# Worked example: a designed minibinder against a staphylococcal protein

The target is a pathogenicity island protein from Staphylococcus.

Target sequence: MNIKRVKHCLYYREAKITEYALLTEFSPQFINSKIKGIKLQIEAMYYLNISHSSSSDVFGFVSVSYPLEKLVIHILEEKAKLNAYIKRSSKKLALFKEVVKGYTPSEQKEIMYYIRSNGAAVDSELINRLRCDLYKAIHSHKVGVKV

Starting binder, 79 residues: GDDDDDDDDEFELSDEEREKIFLKMKRLKRKYGKKGFMKILIALIKESASNGKLQRLFYQLFQLFFPDIPYITLQALLS

Predicted structure:
């Protein structure tokens, strides 16, 4: 069974969250950076589309095939995706805080260092336990009493 | 199910693939340091332009490892 420990983690990956998921879904720093980036992308989409719709060959622009209502709908869809991401991220951060409360103050410091350092090596058993505890909390919360 | 409905399955790498690449990126950062790793990751973003799934992962990895670099600055570096 010890030889299969790495294979067991890969085979039962859904029984604990990945390190990538831990660092991208439960890090306030990463989440805030992603929100800022999406907001800038939405802003650029609006200005780029307006700019292209006014282009023409030799001042004889034929017609812009992108009416304003389609642009507005597309931007509203992207804003809705951002709002959904913000809501999901808030729930995940709250869940993370709840799970981490069960750890000792020393363990909490190591966990916060791991998050802020984007996965620097710390006690690997501690991080594996956190990944399992988060997996359990996510699935218990998602299905309610059934889990 | 609304958070994983349509877009992620068709155009995203699996969790296993993302984890494998992330672990490789950590090793590269240890080997080449922060500045060397940044150059490597910028090159990977450029080289993956024909593979949207992979390129999006490299963009997210850049955002993860270099959170203080604005997207506009990254676009200038990709020029």
């Amino acid at each position: 069974m010890n030889i299969k420990r790495v294979k067991h983690c890969l085979y039962y990956r859904e029984a604990k969250i990945t390190e990538y998921a831990l660092l991208t879904e439960f890090s306030p720093q990463f989440i805030n950076s992603k929100i800022k980036g999406i907001k800038l992308q939405i802003e650029a989409m609006y200005y780029l589309n307006i700019s292209h719709s006014s282009s023409s060959d030799v001042f004889g622009f034929v017609s812009v095939s992108y009416p304003l209502e389609k642009l507005v709908i597309h931007i509203l869809e992207e804003k809705a995706k951002l709002n959904a991401y913000i809501k999901r991220s808030s729930k995940k951060l709250a869940l993370f805080k709840e799970v981490v409360k069960g750890y000792t103050p020393s363990e909490q410091k190591e966990i916060m260092y791991y998050i802020r350092s984007n996965g620097a090596a710390v006690d690997s058993e501690l991080i594996n336990r956190l990944r399992c505890d988060l997996y359990k909390a996510i699935h218990s919360h998602k299905v309610g009493v059934k889990v | 199910g609304d958070d994983d409905d349509d877009d992620d399955d068709e155009f995203e790498l699996s969790d296993e693939e993302r984890e494998k690449i992330f672990l490789k990126m950590k090793r590269l950062k240890r080997k080449y340091g922060k500045k060397g790793f940044m150059k490597i990751l910028i090159a990977l973003i450029k080289e993956s332009a024909s593979n949207g799934k992979l390129q999006r992962l490299f963009y997210q990895l850049f955002q993860l490892f270099f959170p203080d670099i604005p997207y506009i600055t990254l676009q200038a570096l990709l020029s």

Every structure and every outcome below is a prediction model's reading of the interface, computed rather than measured in a laboratory.

1. The first variant carried E19N + F22Y, set against the incumbent, the best design so far, which here was the starting binder. Both positions lie on the binder's helix 2. Its Glu19 packed against the target's Thr18 and Glu19 and hydrogen-bonded to the backbone of the target's Glu19 and Tyr20, although the two glutamates carry like charges. Its Phe22 packed on the target's Glu19, Tyr20 and Leu23. Against the incumbent, the variant was predicted to tie on affinity, so the incumbent stayed. Asn19 kept the hydrogen bond to the backbone of Tyr20, and Tyr22 kept all of Phe22's contacts, probably because it is also aromatic.

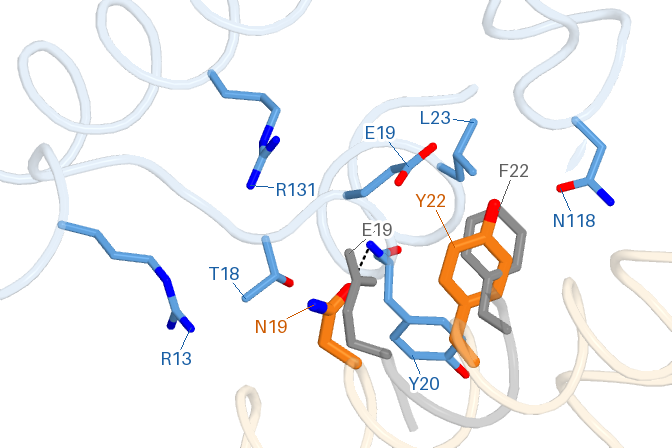
E19N + F22Y, with the old side chains in gray, the new ones in orange and target residues including Thr18, Glu19, Tyr20 and Leu23 in blue. The close-ups each come from a single predicted structure, whose polar contacts are dashed; a bond that most other predictions lack is treated as absent in the text.

2. Next came D15P + E16D, also on helix 2. The binder's Asp15 only grazed the target's Thr18, and its Glu16 had no steady contact. With D15P + E16D, predicted binding came out about equal to the incumbent's, and the incumbent was kept. Pro15 still grazed Thr18 and Asp16 still touched nothing, which fits two positions at the margin of the interface.

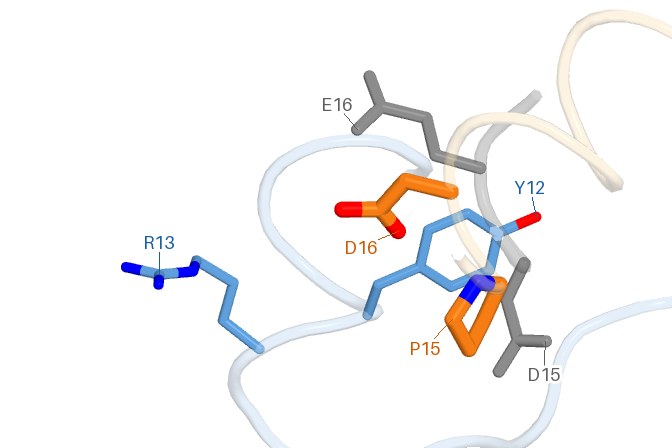
D15P + E16D, with the target's Tyr12 and Arg13 nearby.

3. Here E19R + L64T was examined. Glu19 had the contacts described above. Leu64, on the binder's helix 4, packed on the target's Leu23, Phe30 and Asn118, and its backbone hydrogen-bonded to Asn118. Predicted binding was greatly diminished, and the incumbent stayed. The model found no dependable placement for this variant, so it offers no new contacts to read. Threonine is smaller and less greasy than leucine, and arginine reverses glutamate's charge; either could have done the harm, and the pair does not say which.

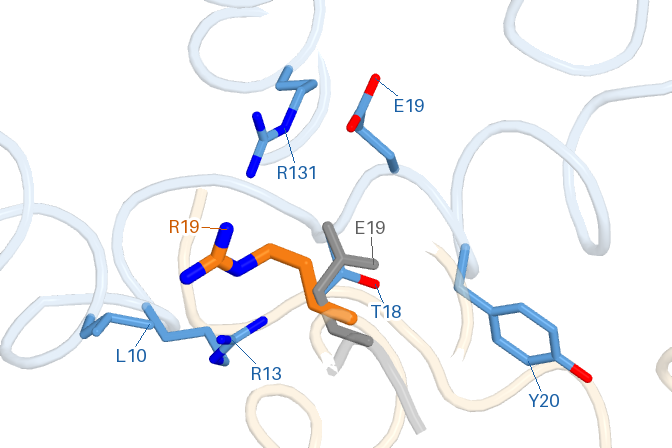
E19R, laid onto the earlier design's pose, near the target's Thr18, Glu19, Tyr20 and Arg131.

4. The variant E16Q + L64I paired a position without steady contact, Glu16, with Leu64 and its contacts to the target's Leu23, Phe30 and Asn118. Grafting the two mutations onto the incumbent was predicted to loosen its grip on the target severely, so they were dropped. Again no reliable arrangement emerged. Isoleucine is as greasy as leucine but branches differently, so shape may matter at position 64, though E16Q was not tested apart from it.

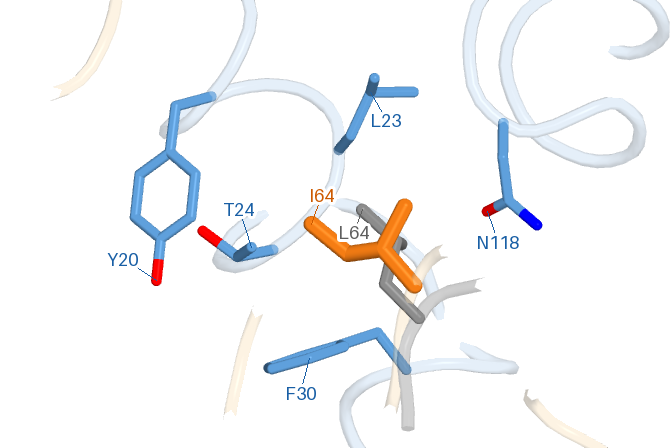
L64I, with the target's Tyr20, Leu23, Phe30 and Asn118.

5. K26Y changed a helix 2 lysine that formed a salt bridge with the target's Glu19 and a hydrogen bond to the backbone of its Gly119. Predicted binding with K26Y worsened markedly, and the incumbent stayed. The model could not settle the complex. Tyrosine lacks the positive charge that had paired with Glu19, which is a likely reason for the loss.

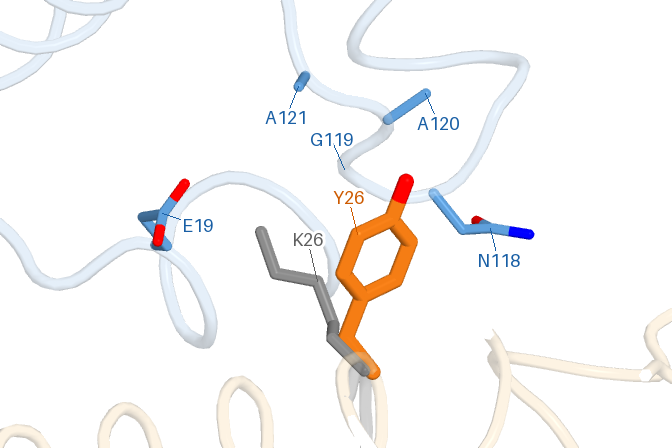
K26Y, laid onto the earlier design's pose, near the target's Glu19, Asn118 and Gly119.

6. E19K returned to the binder's Glu19 alone, with its packing on the target's Thr18 and Glu19 and its hydrogen bonds to the backbone of Glu19 and Tyr20. Against the incumbent, the variant was predicted to lose on affinity by a wide margin, and it was not carried forward. No trustworthy pose was returned. Lysine removes the clash of like charges with the target's Glu19, yet that did not rescue binding; a positive charge seems not to suit this spot.

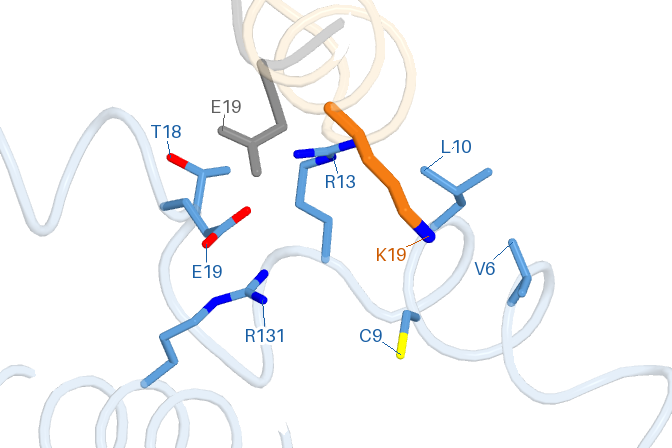
E19K, laid onto the earlier design's pose, near the target's Thr18, Glu19 and Arg131.

7. D7R + L23K altered the binder's Asp7, on helix 1 and without steady contact, and its Leu23, on helix 2, which merely brushed the target's Glu19. With D7R + L23K, binding was predicted to be weaker than for the incumbent, which stayed in place. Arg7 still made no steady contact, Lys23 still only brushed Glu19, and the binder's pose shifted. These contacts do not explain the loss.

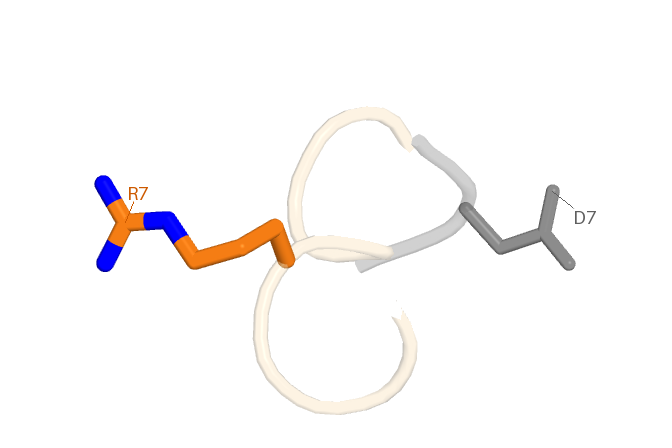
D7R, with the old binder laid onto the new pose and no target residue close enough to be drawn.

8. Here K26R was examined. Lys26 held its salt bridge with the target's Glu19 and its hydrogen bond to the backbone of Gly119. Predicted binding was enhanced, and K26R became part of the new incumbent. Arg26 kept both interactions and also packed against Gly119, while the pose shifted. Arginine keeps the positive charge and has a larger head, which probably accounts for the added contact.

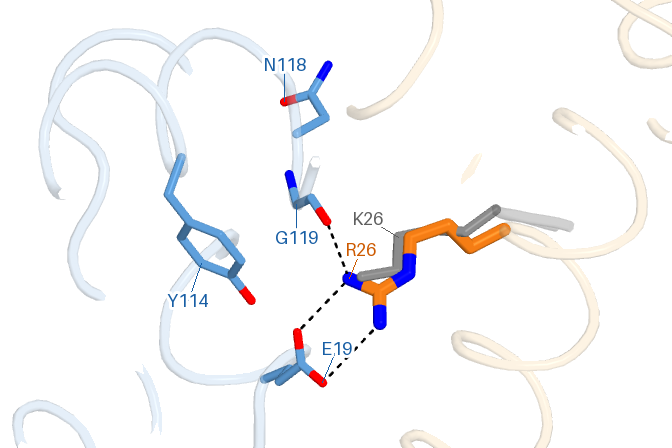
K26R, with the target's Glu19, Tyr114, Asn118 and Gly119.

9. L61T replaced a helix 4 leucine that packed on the target's Tyr20. Grafting L61T onto the incumbent was predicted to loosen its grip on the target, so Leu61 was retained. Thr61 barely reached Tyr20, and the pose shifted. The neighboring Gln60 gained packing on the target's Thr24, without making up the difference. The smaller, more polar threonine probably offers the Tyr20 ring too little nonpolar surface.

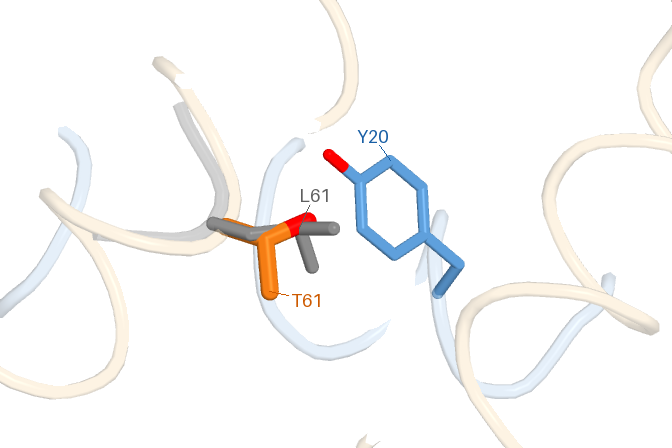
L61T, with the target's Tyr20.

10. E19D kept the negative charge of the binder's Glu19 but shortened the side chain that contacted the target's Thr18, Glu19 and Tyr20. Predicted binding with E19D worsened, and the incumbent stayed. Asp19 packed on Thr18 and Tyr20 and preserved the hydrogen bonds to the backbone of Glu19 and Tyr20. The pose shifted, however, and contacts were lost elsewhere: the binder's Leu64 from the target's Leu23, and its Phe65 from Asn118. Those distant losses may explain the result better than anything at position 19.

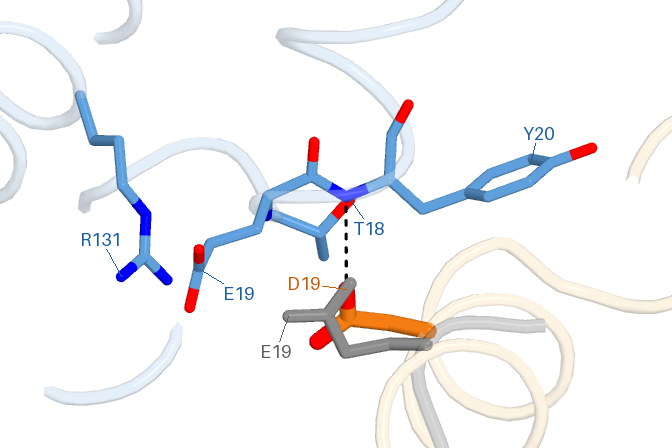
E19D, with the target's Thr18, Glu19, Tyr20 and Arg131.

11. Q60W + L64F enlarged two helix 4 side chains. In the incumbent, Gln60 hydrogen-bonded to the target's Tyr20 and Lys34 and packed on Phe30, while Leu64 packed on Leu23, Phe30 and Asn118. Against the incumbent, the variant was predicted to lose heavily on affinity, and it was set aside. No stable pose was found. The added bulk may not have fitted, but the pair leaves open which mutation mattered.

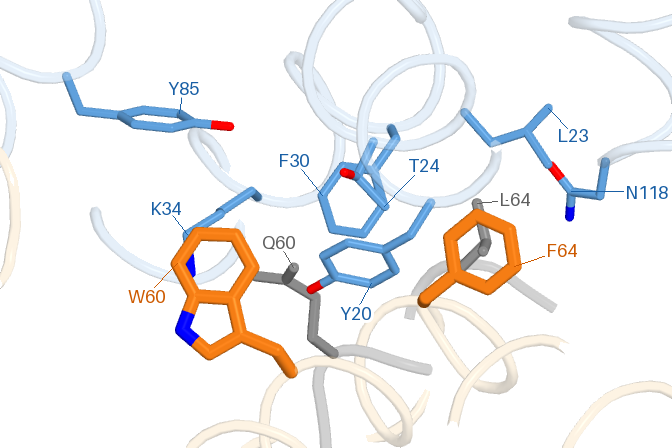
Q60W + L64F, with the target's Tyr20, Leu23, Phe30, Lys34 and Asn118.

12. L64E tested position 64 by itself, where leucine packed on the target's Leu23, Phe30 and Asn118. With L64E, binding was predicted to be far weaker than for the incumbent, which stayed. The model gave no dependable placement. A negative charge is a poor match for nonpolar neighbors such as Leu23 and Phe30, the likely reason for the loss.

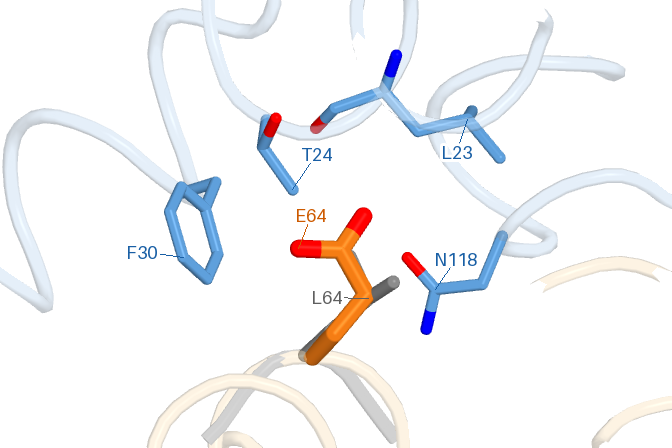
L64E, laid onto the earlier design's pose, near the target's Leu23, Phe30 and Asn118.

13. Q60T + Y71P changed Gln60, with its hydrogen bonds to the target's Tyr20 and Lys34 and its packing on Phe30, and Tyr71, a helix 5 residue that packed on the target's Gln41. Predicted binding to the target was enhanced, and both mutations were carried forward. Thr60 packed on Tyr20 and Phe30 without the hydrogen bonds, Pro71 only grazed Gly37, and the binder's Gln63 lost a hydrogen bond to Ser33. On contacts alone the variant looks poorer, so the gain remains unexplained, and neither mutation can claim it.

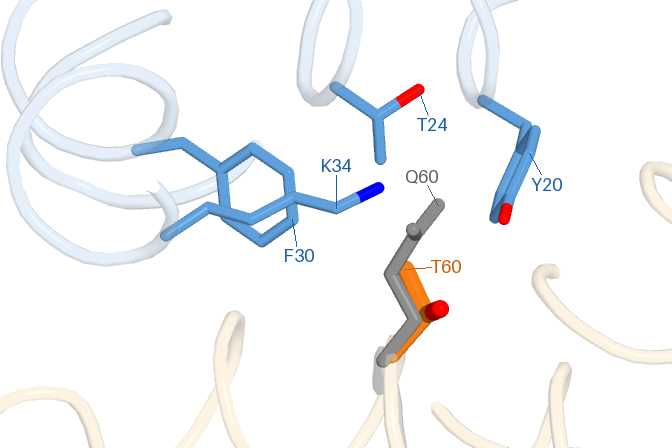
Q60T, with the target's Tyr20, Thr24, Phe30 and Lys34.

14. L57T + Q63R altered two more helix 4 positions. Leu57 packed on the target's Tyr20, while Gln63 by now only skimmed Phe30 and Lys34. Grafting the pair onto the incumbent was predicted to improve its grip on the target, and the result became the new incumbent. Thr57 hardly touched Tyr20, but Arg63 packed on Phe30, Ser33 and Lys34, and the backbone of the binder's Pro67 gained a hydrogen bond to Ser33 as the pose shifted. Arginine's greater length probably helps it reach these residues, even with Lys34 carrying the same charge. The two mutations were not separated.

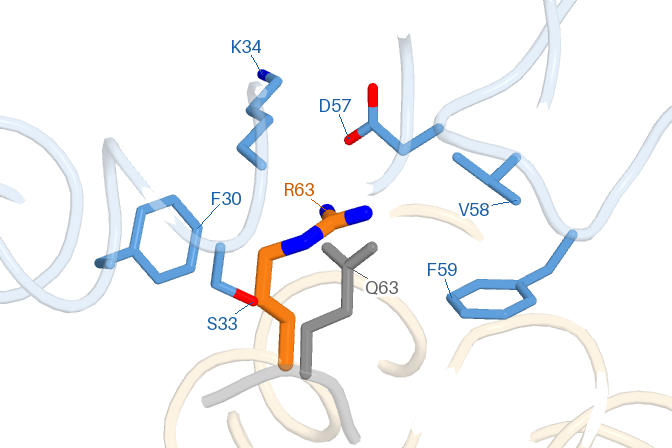
Q63R, with the target's Phe30, Ser33 and Lys34.

15. G1S + R18Q changed the binder's Gly1, a loop residue without steady contact, and Arg18, a helix 2 residue packed on the target's Tyr20. Predicted binding with G1S + R18Q held level, and the incumbent was kept. Gln18 still packed on Tyr20. The pose shifted, bringing Thr57 onto Tyr20 and Thr60 onto Thr24. Glutamine is long enough to preserve the packing, which may be why little changed.

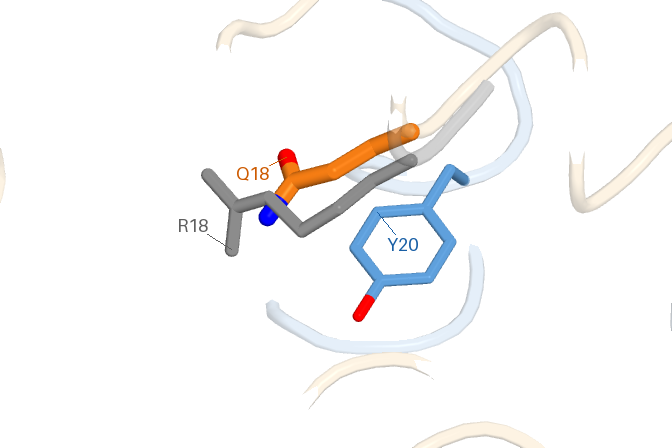
R18Q, with the target's Tyr20.

16. D2L + E19D joined a change at Asp2, a loop residue without steady contact, to the shortening of the binder's Glu19, which still packed on the target's Thr18 and Glu19 and hydrogen-bonded to the backbone of Glu19 and Tyr20. Against the incumbent, the variant was predicted to tie on affinity, so it was not adopted. Leu2 grazed the target's Lys92 and Ile138. Asp19 packed on Thr18 and Tyr20 and kept the backbone hydrogen bonds. E19D alone had been predicted to weaken an earlier incumbent; whether D2L or the changed background made the difference is unknown.

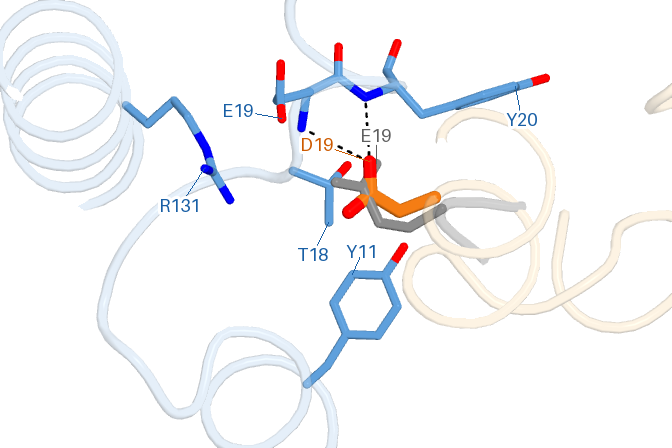
E19D, with the target's Thr18, Glu19, Tyr20 and Arg131.

17. R18M replaced the arginine packed on the target's Tyr20 with an uncharged, nonpolar side chain. With R18M, binding was predicted to be far weaker than for the incumbent, which stayed. Met18 still packed on Tyr20, but the pose shifted: Leu64 moved onto Tyr20 and Thr24, and both Leu64 and Phe65 lost their packing on Asn118. Those losses may contribute, though the contacts do not show why this mutation should cause them.

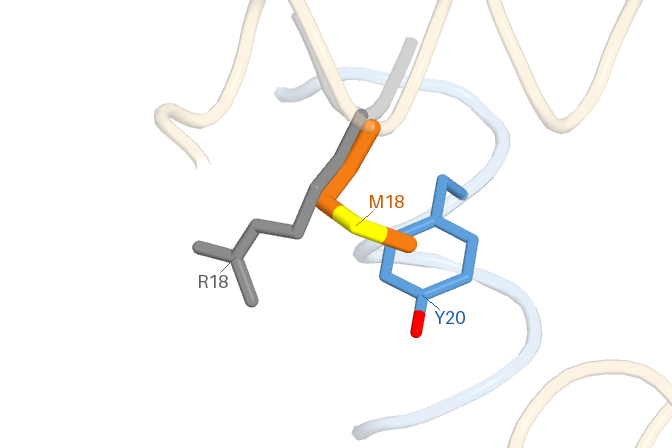
R18M, with the target's Tyr20.

18. D5Y + L64Y combined a loop position with helix 4. Asp5 made a salt bridge with the target's Lys92, despite lying near the like-charged Glu25; Leu64 packed on Leu23, Phe30 and Asn118. Predicted binding to the target was greatly diminished, and the incumbent stayed. Tyr5 packed on Lys142 instead. Tyr64 kept the packing and hydrogen-bonded to the backbone of Asn118, but Phe65 lost its contact with Asn118 and Pro67 its backbone hydrogen bond to Ser33. Losing the charge pair with Lys92 may have hurt, but the two mutations cannot be told apart.

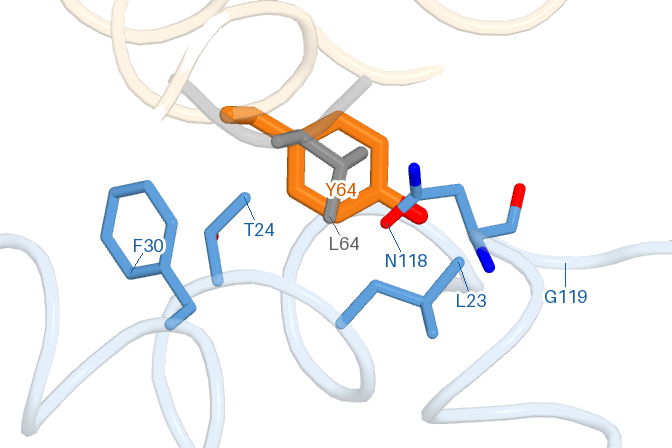
L64Y, with the target's Leu23, Phe30, Asn118 and Gly119.

19. F22R replaced the helix 2 phenylalanine that packed on the target's Glu19, Tyr20 and Leu23. Grafting F22R onto the incumbent was predicted to loosen its grip on the target severely, and the mutation was rejected. No reliable pose resulted. Arginine might have paired with Glu19, but it gives up the nonpolar aromatic ring that faced Tyr20 and Leu23, a probable cause of the loss.

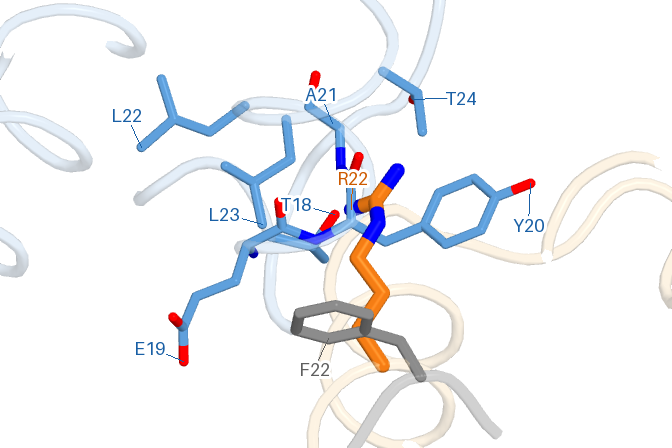
F22R, laid onto the earlier design's pose, near the target's Glu19, Tyr20 and Leu23.

The overall best was therefore the incumbent from the fourteenth trial, carrying K26R, Q60T + Y71P and L57T + Q63R. It was predicted to bind far better than the starting binder.

Final binder: GDDDDDDDDEFELSDEEREKIFLKMRRLKRKYGKKGFMKILIALIKESASNGKLQRTFYTLFRLFFPDIPPITLQALLS

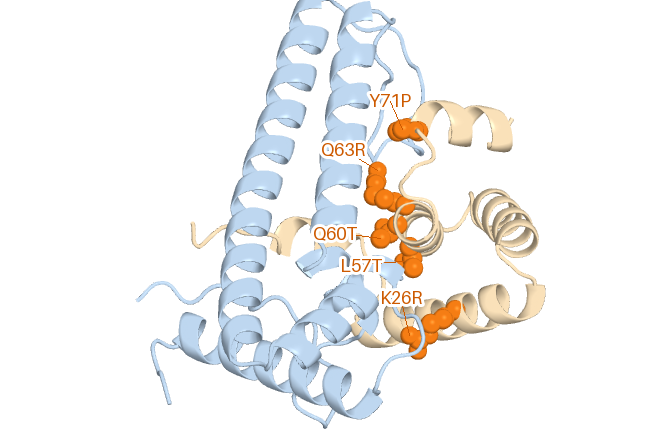
The whole final complex, with the target in pale blue, the binder in pale orange and the side chains that differ from the start as orange spheres.

## What this target wants from a binder

The predictions favor a binder that lays helices 2 and 4 against the target's Tyr20, Leu23, Phe30 and Asn118, with charged and polar contacts around the edge.

On helix 2, position 26 wants a positive charge to pair with the target's Glu19, and arginine was favored over lysine. Position 22 wants an aromatic ring: tyrosine was tolerated alongside E19N, while arginine was heavily disfavored. Position 19 is best left as glutamate. Asparagine and aspartate each tied in company, aspartate alone was worse, and lysine alone was far worse. At position 18, arginine is the safe choice; glutamine held level alongside G1S, but methionine was strongly disfavored.

On helix 4, leucine at position 64 should be kept. Glutamate failed badly there by itself, and every variant containing threonine, isoleucine, phenylalanine or tyrosine at that position also fell far behind, though always with a second mutation present. Leucine at position 61 is favored over threonine for packing on Tyr20. Threonine at 60 and arginine at 63 belong to improved designs, but their separate contributions are unknown.

The predictions advise against placing a positive charge at position 19 or a negative one at 64, and against giving up the charge at 26. They also caution against judging a mutation by its own contacts alone, since several losses appeared elsewhere in the interface.